# Editing a nanobody against a bacterial nucleotidyltransferase domain protein

The target is a bacterial polymerase beta nucleotidyltransferase domain-containing protein, possibly one domain of it: MRKNVISTLKTFLKANSSYYRIAMSFLYGSWIEGFPHIDSDIDLAILFSEDFDSEEYTFSLITDISYRLQKILNREVNIISIYRDFRQPMLYYNAIVSGMPVFIKDEDKFLSLKLYAISQMEDFRILGIPWQIEIAGQVLGR

The starting binder is a 114-residue nanobody: QVQLVESGGGLVQAEGSLRLSCLVSGDTFDDALLGWYRQAPGKQREFVARIFGEGNITYADSVRGRFTISKDNSKKTLYLQMGSLQPEDTAVYYCRLTGRSEYWGQGTQVTVSS

Co-folded model of the target and the binder:
């Protein structure tokens, strides 16, 4: 079951990465923590080829990808966008470092992103656990 | 270079209908966010409708149920079917393409007489 879902994600993302302008994508959350239920949501993080100026455009890409994947996988697919200003450092770390890459266009850029995510999480950890709880509530409360 | 050309505007009586077209030249039509906006004299440009892909559609509340956005990828053309038109719908209507960059058309005048 887990391998079938991961294989489907990889196949879909590879086939559609140019259309949706995907540079990298990561599976995270319960699927990576090793305890997915039969109906567990899929948590996917996507880095696009650039940080688009239009939030409408970014949202349209995300909703279209989510809709198509939900039909294929018969479960909820929650997608977040990774922005290069790293506005959600804990969430991005969980995806990029602790998660599983399911599509990577450029491996050198992935290494750079991973190192950056580790650096940002080290700064975030110094700020303390209350900040982590507050950010998680604001972002992951999807 | 992407260019957008609107057509189909004109003068119409209240409760009438018009169909706007926006021809897009360039390679980005299929994978872009396409939309219609309008600007009445002395007002800011406002959102009317947008479409992504095959059916990811959003309308402004003021036009929901009266206007229908659609597209034809083979003709690279965006459409706005406007029904039950009211004088408040009088504006210059613009098509917009958003992707890597943002592009606007020159606009087409729609005038609804009472």
């Amino acid at each position: 079951m887990r391998k079938n879902v991961i294989s489907t994600l990889k196949t879909f993302l590879k086939a559609n990465s140019s259309y949706y302008r995907i540079a990298m994508s990561f599976l995270y959350g319960s699927w990576i923590e090793g305890f997915p239920h039969i109906d567990s949501d899929i948590d996917l993080a996507i880095l696009f080829s650039e940080d688009f100026d239009s939030e409408e455009y970014t949202f349209s890409l995300i909703t279209d990808i989510s809709y198509r994947l939900q039909k294929i996988l018969n479960r909820e697919v929650n997608i977040i966008s990774i922005y290069r200003d790293f506005r959600q450092p804990m969430l991005y770390y969980n995806a990029i470092v602790s998660g599983m890459p399911v599509f990577i266009k450029d491996e050198d850029k992935f290494l750079s992103l991973k190192l950056y995510a580790i650096s940002q999480m080290e700064d975030f950890r110094i700020l303390g656990i209350p900040w982590q709880i507050e950010i998680a509530g604001q972002v992951l409360g999807r | 270079q992407v260019q957008l050309v609107e057509s189909g505007g004109g003068l119409v009586q209240a409760e009438g209908s018009l169909r706007l077209s926006c021809l897009v030249s360039g390679d980005t039509f299929d994978d872009a966010l396409l939309g219609w906006y309008r600007q009445a004299p002395g007002k800011q440009r406002e959102f009317v409708a947008r479409i992504f892909g095959e059916g990811n559609i959003t309308y402004a509340d003021s036009v929901r149920g009266r206007f229908t956005i659609s597209k034809d990828n083979s003709k690279k053309t965006l459409y706005l079917q406007m029904g039950s038109l009211q004088p408040e719908d009088t504006a210059v209507y613009y098509c917009r393409l958003t992707g890597r960059s943002e592009y606007w058309g020159q606009g087409t005048q729609v005038t609804v007489s009472s």

Numbering runs sequentially along each chain rather than following an antibody scheme. Every structure here is a computed model, and every outcome is a prediction rather than a measurement.

The site spans two helical stretches of the target, Ser18 to Tyr20 and Glu56 to Asp64, plus loop residues including Arg21 and Glu50. The binder's CDR1 meets target Tyr19, Arg21 and Tyr57, its CDR2 lies along the longer stretch, and its CDR3 reaches target Arg21, Glu56 and Tyr57. Each round makes one edit to the best design so far.

## Round 1: Arg100Leu

Where does the Arg100Leu variant land relative to the starting design?

Prediction: Far below it. Arg100, in the binder's CDR3, rests against target Arg21 although both are positive. Leucine removes that possible repulsion, yet the model can no longer place the binder reliably, which suggests that arginine's reach or charge is useful here. Arg100 stays.

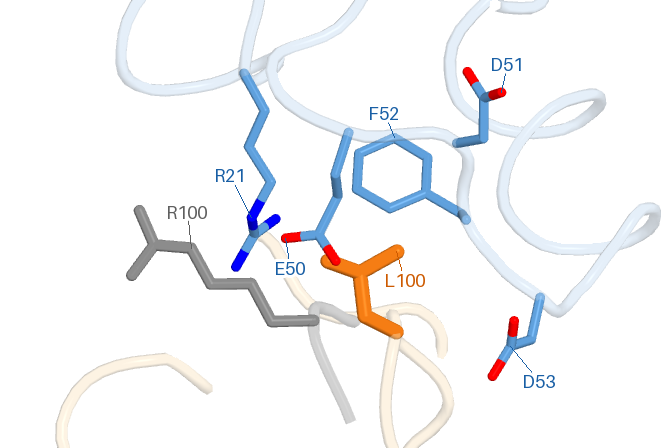
Arg100Leu overlaid on the earlier pose, with the old side chain gray, the new one orange, and target residues including Arg21 and Glu50 blue. Here and below, any dashes link polar atoms that lie close in one sampled model; the discussion ignores those that don't recur across predictions.

## Round 2: Leu33His

Is the Leu33His variant likely to gain or lose affinity?

Prediction: Likely to lose a great deal. Leu33 in CDR1 nestles against target Glu56, Tyr57 and Ser60. With histidine, no dependable complex emerges. A polar ring is probably a poor substitute for a compact hydrophobic side chain on this helix face, and leucine is kept.

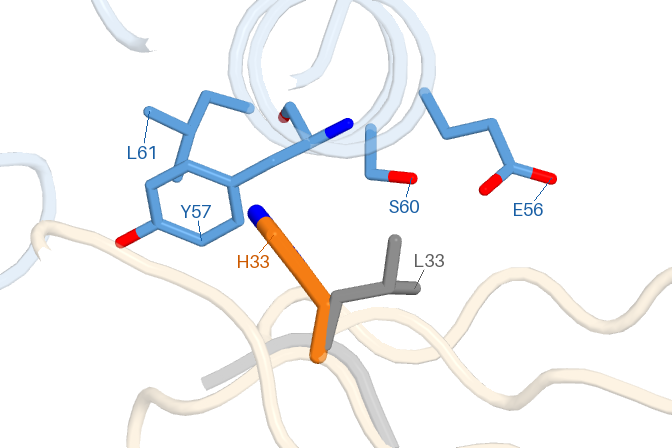
Leu33His overlaid on the earlier pose, beside target Glu56, Tyr57, Ser60 and Leu61.

## Round 3: Asp31Arg

In terms of binding, is Asp31Arg an improvement or a regression?

Prediction: An improvement. Asp31 in CDR1 forms a salt bridge with target Arg21. Arginine gives that up and brings a like charge close, but adds a hydrogen bond to the backbone of target Ser18. Packing against target Tyr19 and a backbone hydrogen bond to target Tyr57 both persist. The longer reach apparently outweighs the charge penalty, and Asp31Arg is carried forward.

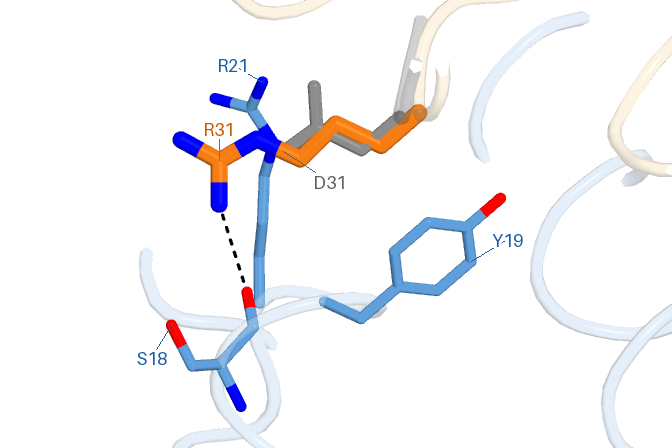
Asp31Arg with target Ser18, Tyr19 and Arg21.

## Round 4: Phe52Tyr

True or false: Phe52Tyr strengthens binding to the target?

Prediction: False; modelled binding gets much weaker. The binder's Phe52, in CDR2, sits among target Tyr19, Tyr20, Ser60, Leu61 and Asp64. Tyrosine adds only a hydroxyl, yet the binder's placement becomes uncertain. The pocket may have no room for that group, or no suitably placed partner. Phenylalanine stays.

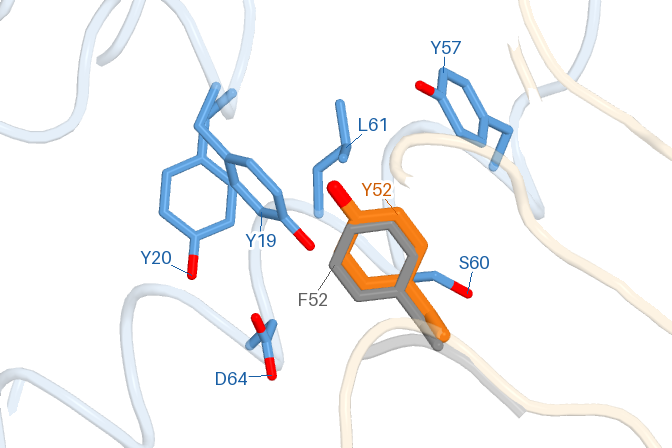
Phe52Tyr among target Tyr19, Tyr20, Tyr57, Ser60, Leu61 and Asp64.

## Round 5: Ala32Ser

Suppose Ala32Ser is introduced into the binder. What happens to binding?

Prediction: It likely improves. Ala32 in CDR1 only grazes target Tyr57, and serine does the same, so the contacts do not explain the gain. A small polar side chain might influence the loop's shape. Ala32Ser joins Asp31Arg in the best design so far.

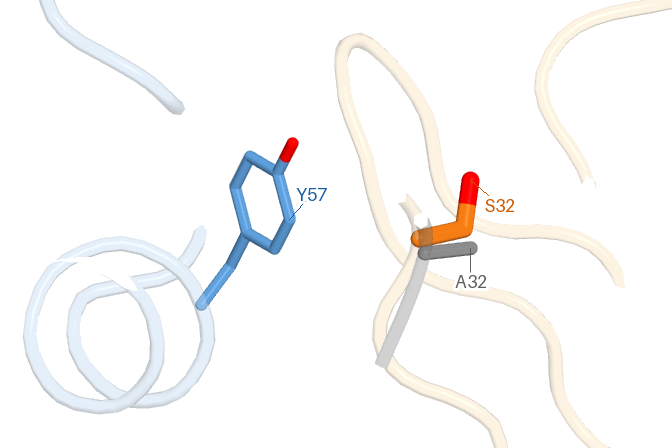
Ala32Ser beside target Tyr57.

## Round 6: Arg31Trp

True or false: compared with the best design so far, Arg31Trp changes binding very little?

Prediction: False; computed binding deteriorates sharply. Binder Arg31 lies against target Tyr19 and Arg21 and hydrogen bonds to the Ser18 backbone. Tryptophan yields no trustworthy arrangement. Since both aspartate and arginine are accommodated, the bulky, rigid ring is a plausible culprit. Arg31 is retained.

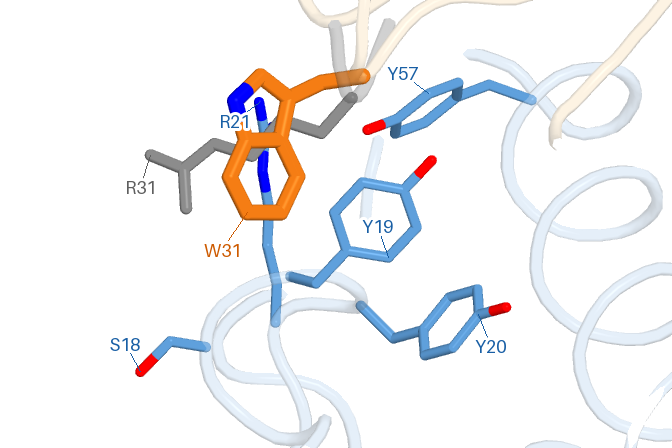
Arg31Trp with target Ser18, Tyr19, Tyr20, Arg21 and Tyr57.

## Round 7: Phe52Leu

Where does the Phe52Leu variant land relative to the best design so far?

Prediction: Far below it. Leucine keeps this binder position hydrophobic, but the packing against target Tyr19, Tyr20 and Leu61 gives way to an unresolved complex. Hydrophobicity alone seems insufficient without the broad, flat ring, so the edit is dropped.

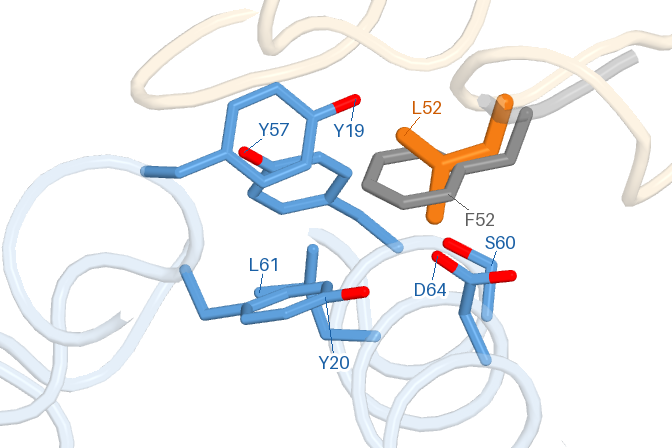
Phe52Leu amid target residues including Tyr19, Tyr20 and Leu61.

## Round 8: Phe52Arg

Should we expect Phe52Arg to gain or lose affinity?

Prediction: A large loss is expected. Arginine has a flat end group, but it would bring a charge to where the binder's phenyl ring meets the target's tyrosines and Leu61. Even with target Asp64 as a possible partner, the model finds no convincing fit. Burying that charge may cost too much, and phenylalanine remains.

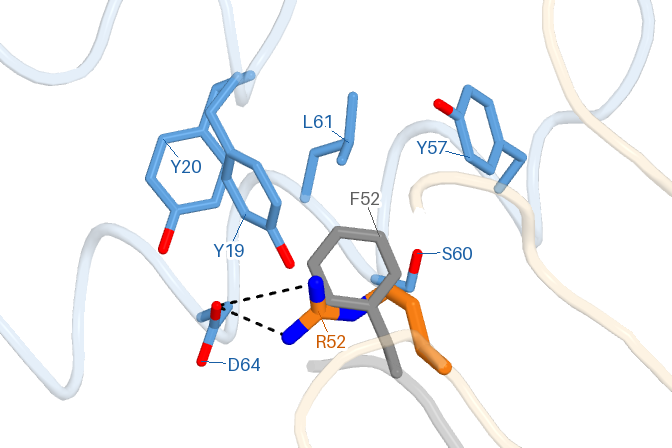
Phe52Arg with target residues including Tyr19, Leu61 and Asp64.

## Round 9: Arg50Ile

For binding, is Arg50Ile a step forward or a step back?

Prediction: A step back. Arg50 in CDR2 packs against target Glu56 and forms a salt bridge with it. Isoleucine, shorter and uncharged, hardly reaches the glutamate. The lost charge pair likely accounts for the decline, and Arg50 stays.

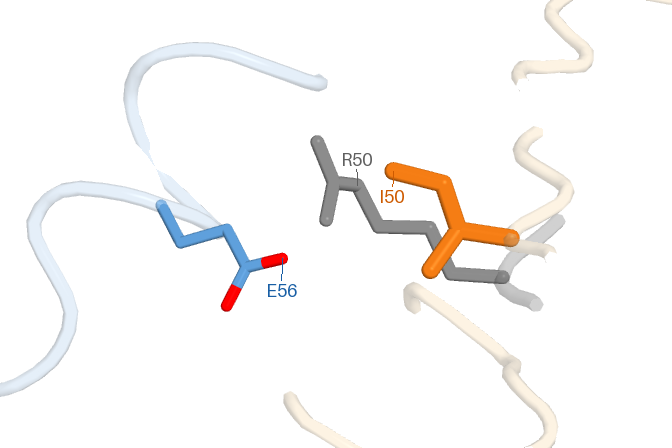
Arg50Ile beside target Glu56.

## Round 10: Phe52Ile

True or false: Phe52Ile makes the binder hold the target more tightly?

Prediction: False; expected binding is far weaker. The binder's phenylalanine touches both helical stretches of the target, whereas the isoleucine variant cannot be positioned with confidence. As with leucine, a smaller branched side chain probably fails to fill the space. The edit is set aside.

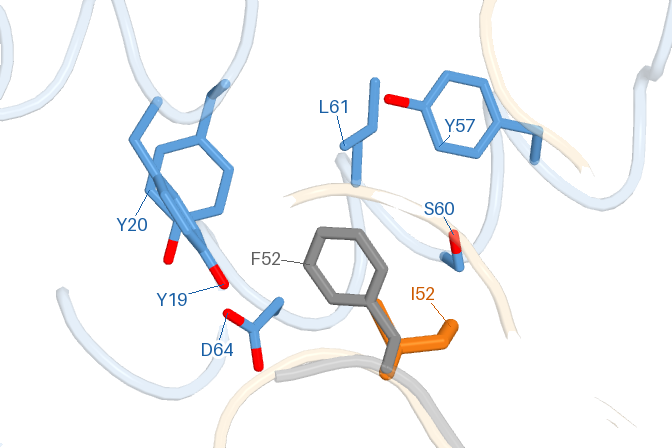
Phe52Ile overlaid on the earlier pose, near target Tyr19, Tyr20, Ser60 and Leu61.

## Round 11: Arg100Trp

Suppose the binder takes on Arg100Trp. How does binding respond?

Prediction: It probably weakens greatly. In the best design so far, binder Arg100 remains near target Arg21 and also forms a salt bridge with target Glu50. Tryptophan cannot make that bridge, and its complex is poorly defined. With leucine also faring badly, a flexible, positive side chain seems preferred. Arg100 is kept.

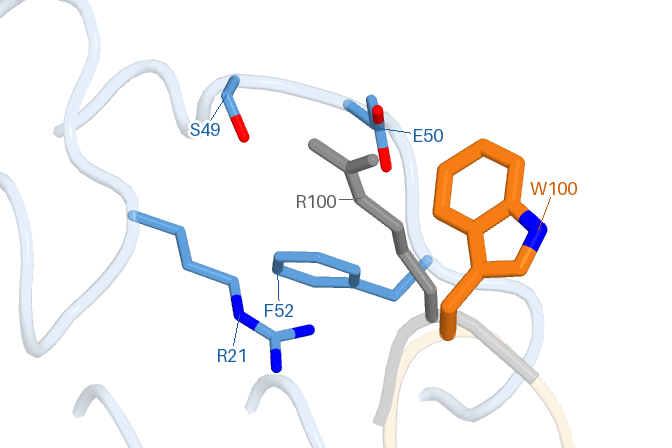
Arg100Trp with the target's Arg21, Ser49, Glu50 and Phe52.

## Round 12: Leu33Tyr

True or false: Leu33Tyr leaves binding much as it is?

Prediction: False; modelled binding falls steeply. Binder Leu33 fits against target Glu56, Tyr57 and Ser60, while tyrosine leaves the docking in doubt. Together with histidine, this suggests that rings bearing polar groups suit the spot poorly. Leucine stays.

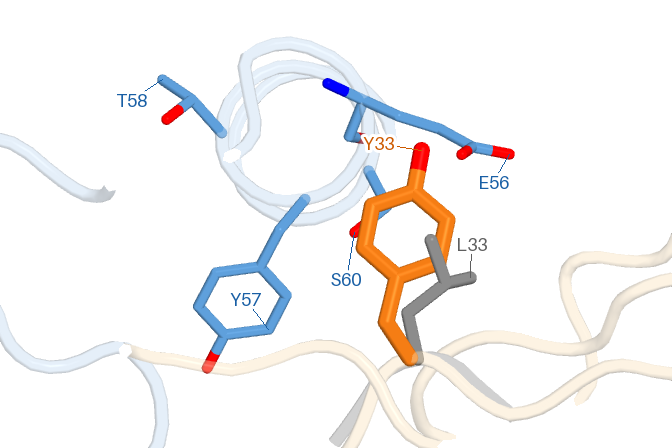
Leu33Tyr overlaid on the earlier pose, beside target Glu56, Tyr57, Thr58 and Ser60.

## Round 13: Thr28Asp

Where does Thr28Asp place the binder relative to the best design so far?

Prediction: Above it. Thr28 in CDR1 makes only glancing contact with target Arg21, whereas aspartate forms a salt bridge with it. A negative charge may be especially welcome because binder Arg31 and Arg100 both lie near that same arginine. Thr28Asp is carried forward with Asp31Arg/Ala32Ser.

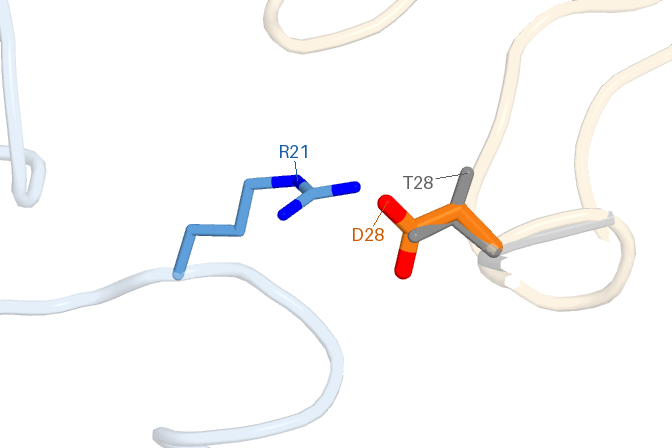
Thr28Asp beside target Arg21.

## Round 14: Gly99Leu

Is affinity likely to rise or fall with Gly99Leu?

Prediction: Likely to fall a long way. Gly99 in CDR3 just brushes the target's Phe52 and Tyr57. Leucine packs against target Arg21 and Tyr57, and the binder's own Phe52 gains contact with Tyr57 too. However, target Arg21 loses its salt bridge with binder Asp28 and its packing with binder Arg100. The added bulk seems to disrupt more than it supplies, so glycine remains.

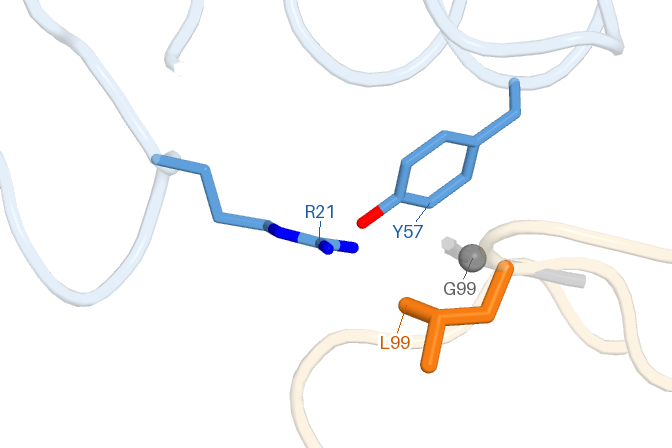
Gly99Leu with target Arg21 and Tyr57.

## Round 15: Leu33Lys

In binding terms, is Leu33Lys an improvement or a regression?

Prediction: A large regression. In place of leucine's contacts with target Glu56, Tyr57 and Ser60, the binder docks differently. Its lysine forms a salt bridge with target Glu76 and hydrogen bonds to target Gln70, Asn78 and the Val77 backbone. These new contacts more likely signal a poor fit at the original site than a useful alternative. Leu33 is retained.

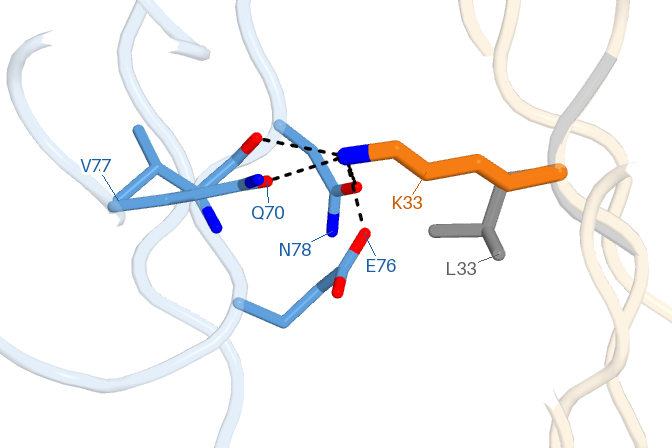
Leu33Lys with the old binder overlaid on the new pose, near target Gln70, Glu76, Val77 and Asn78.

## Round 16: Asp30Glu

True or false: Asp30Glu strengthens binding?

Prediction: False; computed binding is essentially unchanged. Asp30 in CDR1 hydrogen bonds to target Tyr19 through its own backbone, and glutamate preserves both that bond and the charge. Side-chain length presumably matters little to such a contact. The best design so far keeps Asp30.

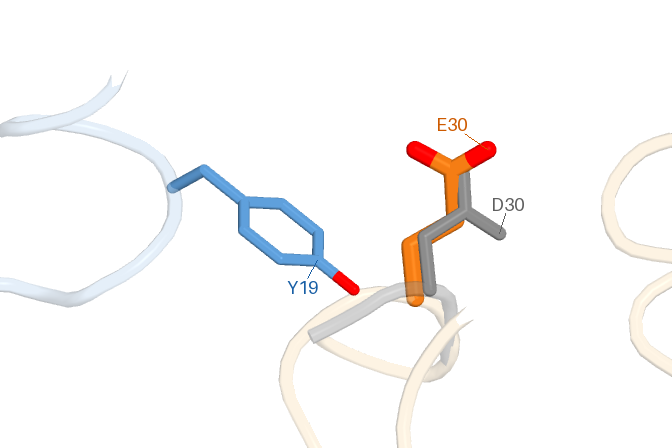
Asp30Glu beside target Tyr19.

## Round 17: Asp28Tyr

Suppose Asp28Tyr is introduced. What becomes of binding?

Prediction: It probably weakens severely. Binder Asp28 forms a salt bridge with target Arg21, which tyrosine scarcely contacts. Binder Arg100 also stops packing against that arginine. As with threonine, a neutral side chain seems unable to match the charge pairing, and Asp28 stays.

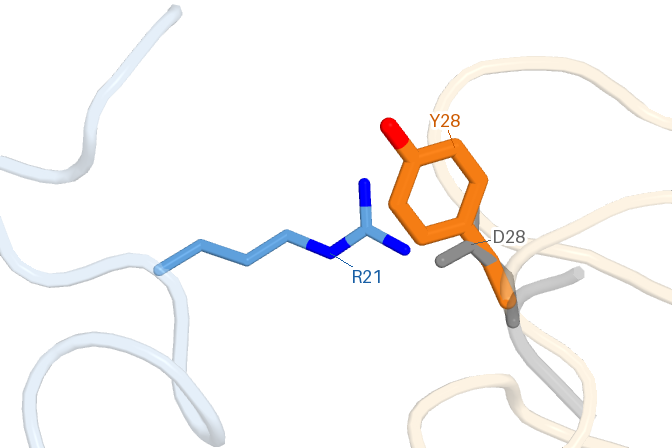
Asp28Tyr beside target Arg21.

## The resulting design and the target's preferences

The best design overall carries Thr28Asp/Asp31Arg/Ala32Ser. It is predicted to bind far better than the start, and its interface is modelled with confidence.

Its sequence is: QVQLVESGGGLVQAEGSLRLSCLVSGDDFDRSLLGWYRQAPGKQREFVARIFGEGNITYADSVRGRFTISKDNSKKTLYLQMGSLQPEDTAVYYCRLTGRSEYWGQGTQVTVSS

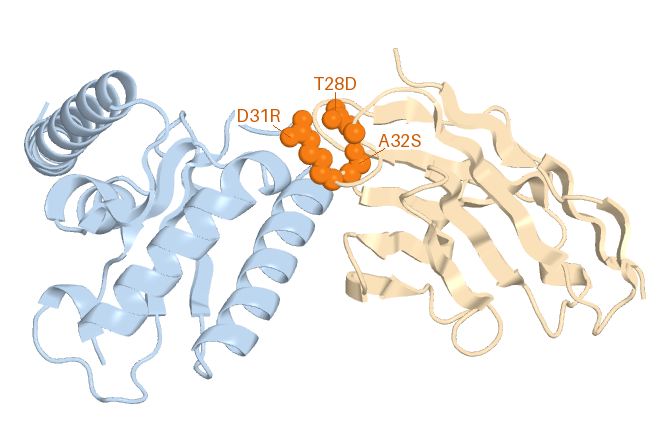
The whole final complex, with the target pale blue, the binder pale orange and the Thr28Asp/Asp31Arg/Ala32Ser side chains as orange spheres.

The predictions favor a closely fitted hydrophobic center: phenylalanine at binder position 52, between the target's two helical stretches, and leucine at 33, against the longer one. They disfavor tyrosine, leucine, isoleucine or arginine at 52, and histidine, tyrosine or lysine at 33.

Around that center, they favor charge pairs: binder Asp28 with target Arg21, binder Arg50 with target Glu56, and binder Arg100 with target Glu50. Binder Arg96 also pairs with target Glu56, and binder Asn56 hydrogen bonds to the backbone of target Ser60, though neither is varied here. In CDR1, arginine at 31 is preferred despite a nearby like charge, serine is preferred over alanine at 32, and either acidic residue serves at 30.

What the predictions discourage is trading the charged side chains at binder positions 28, 31, 50 and 100 for hydrophobic or aromatic ones, or adding bulk at Gly99, where extra packing comes at the expense of the contacts around target Arg21.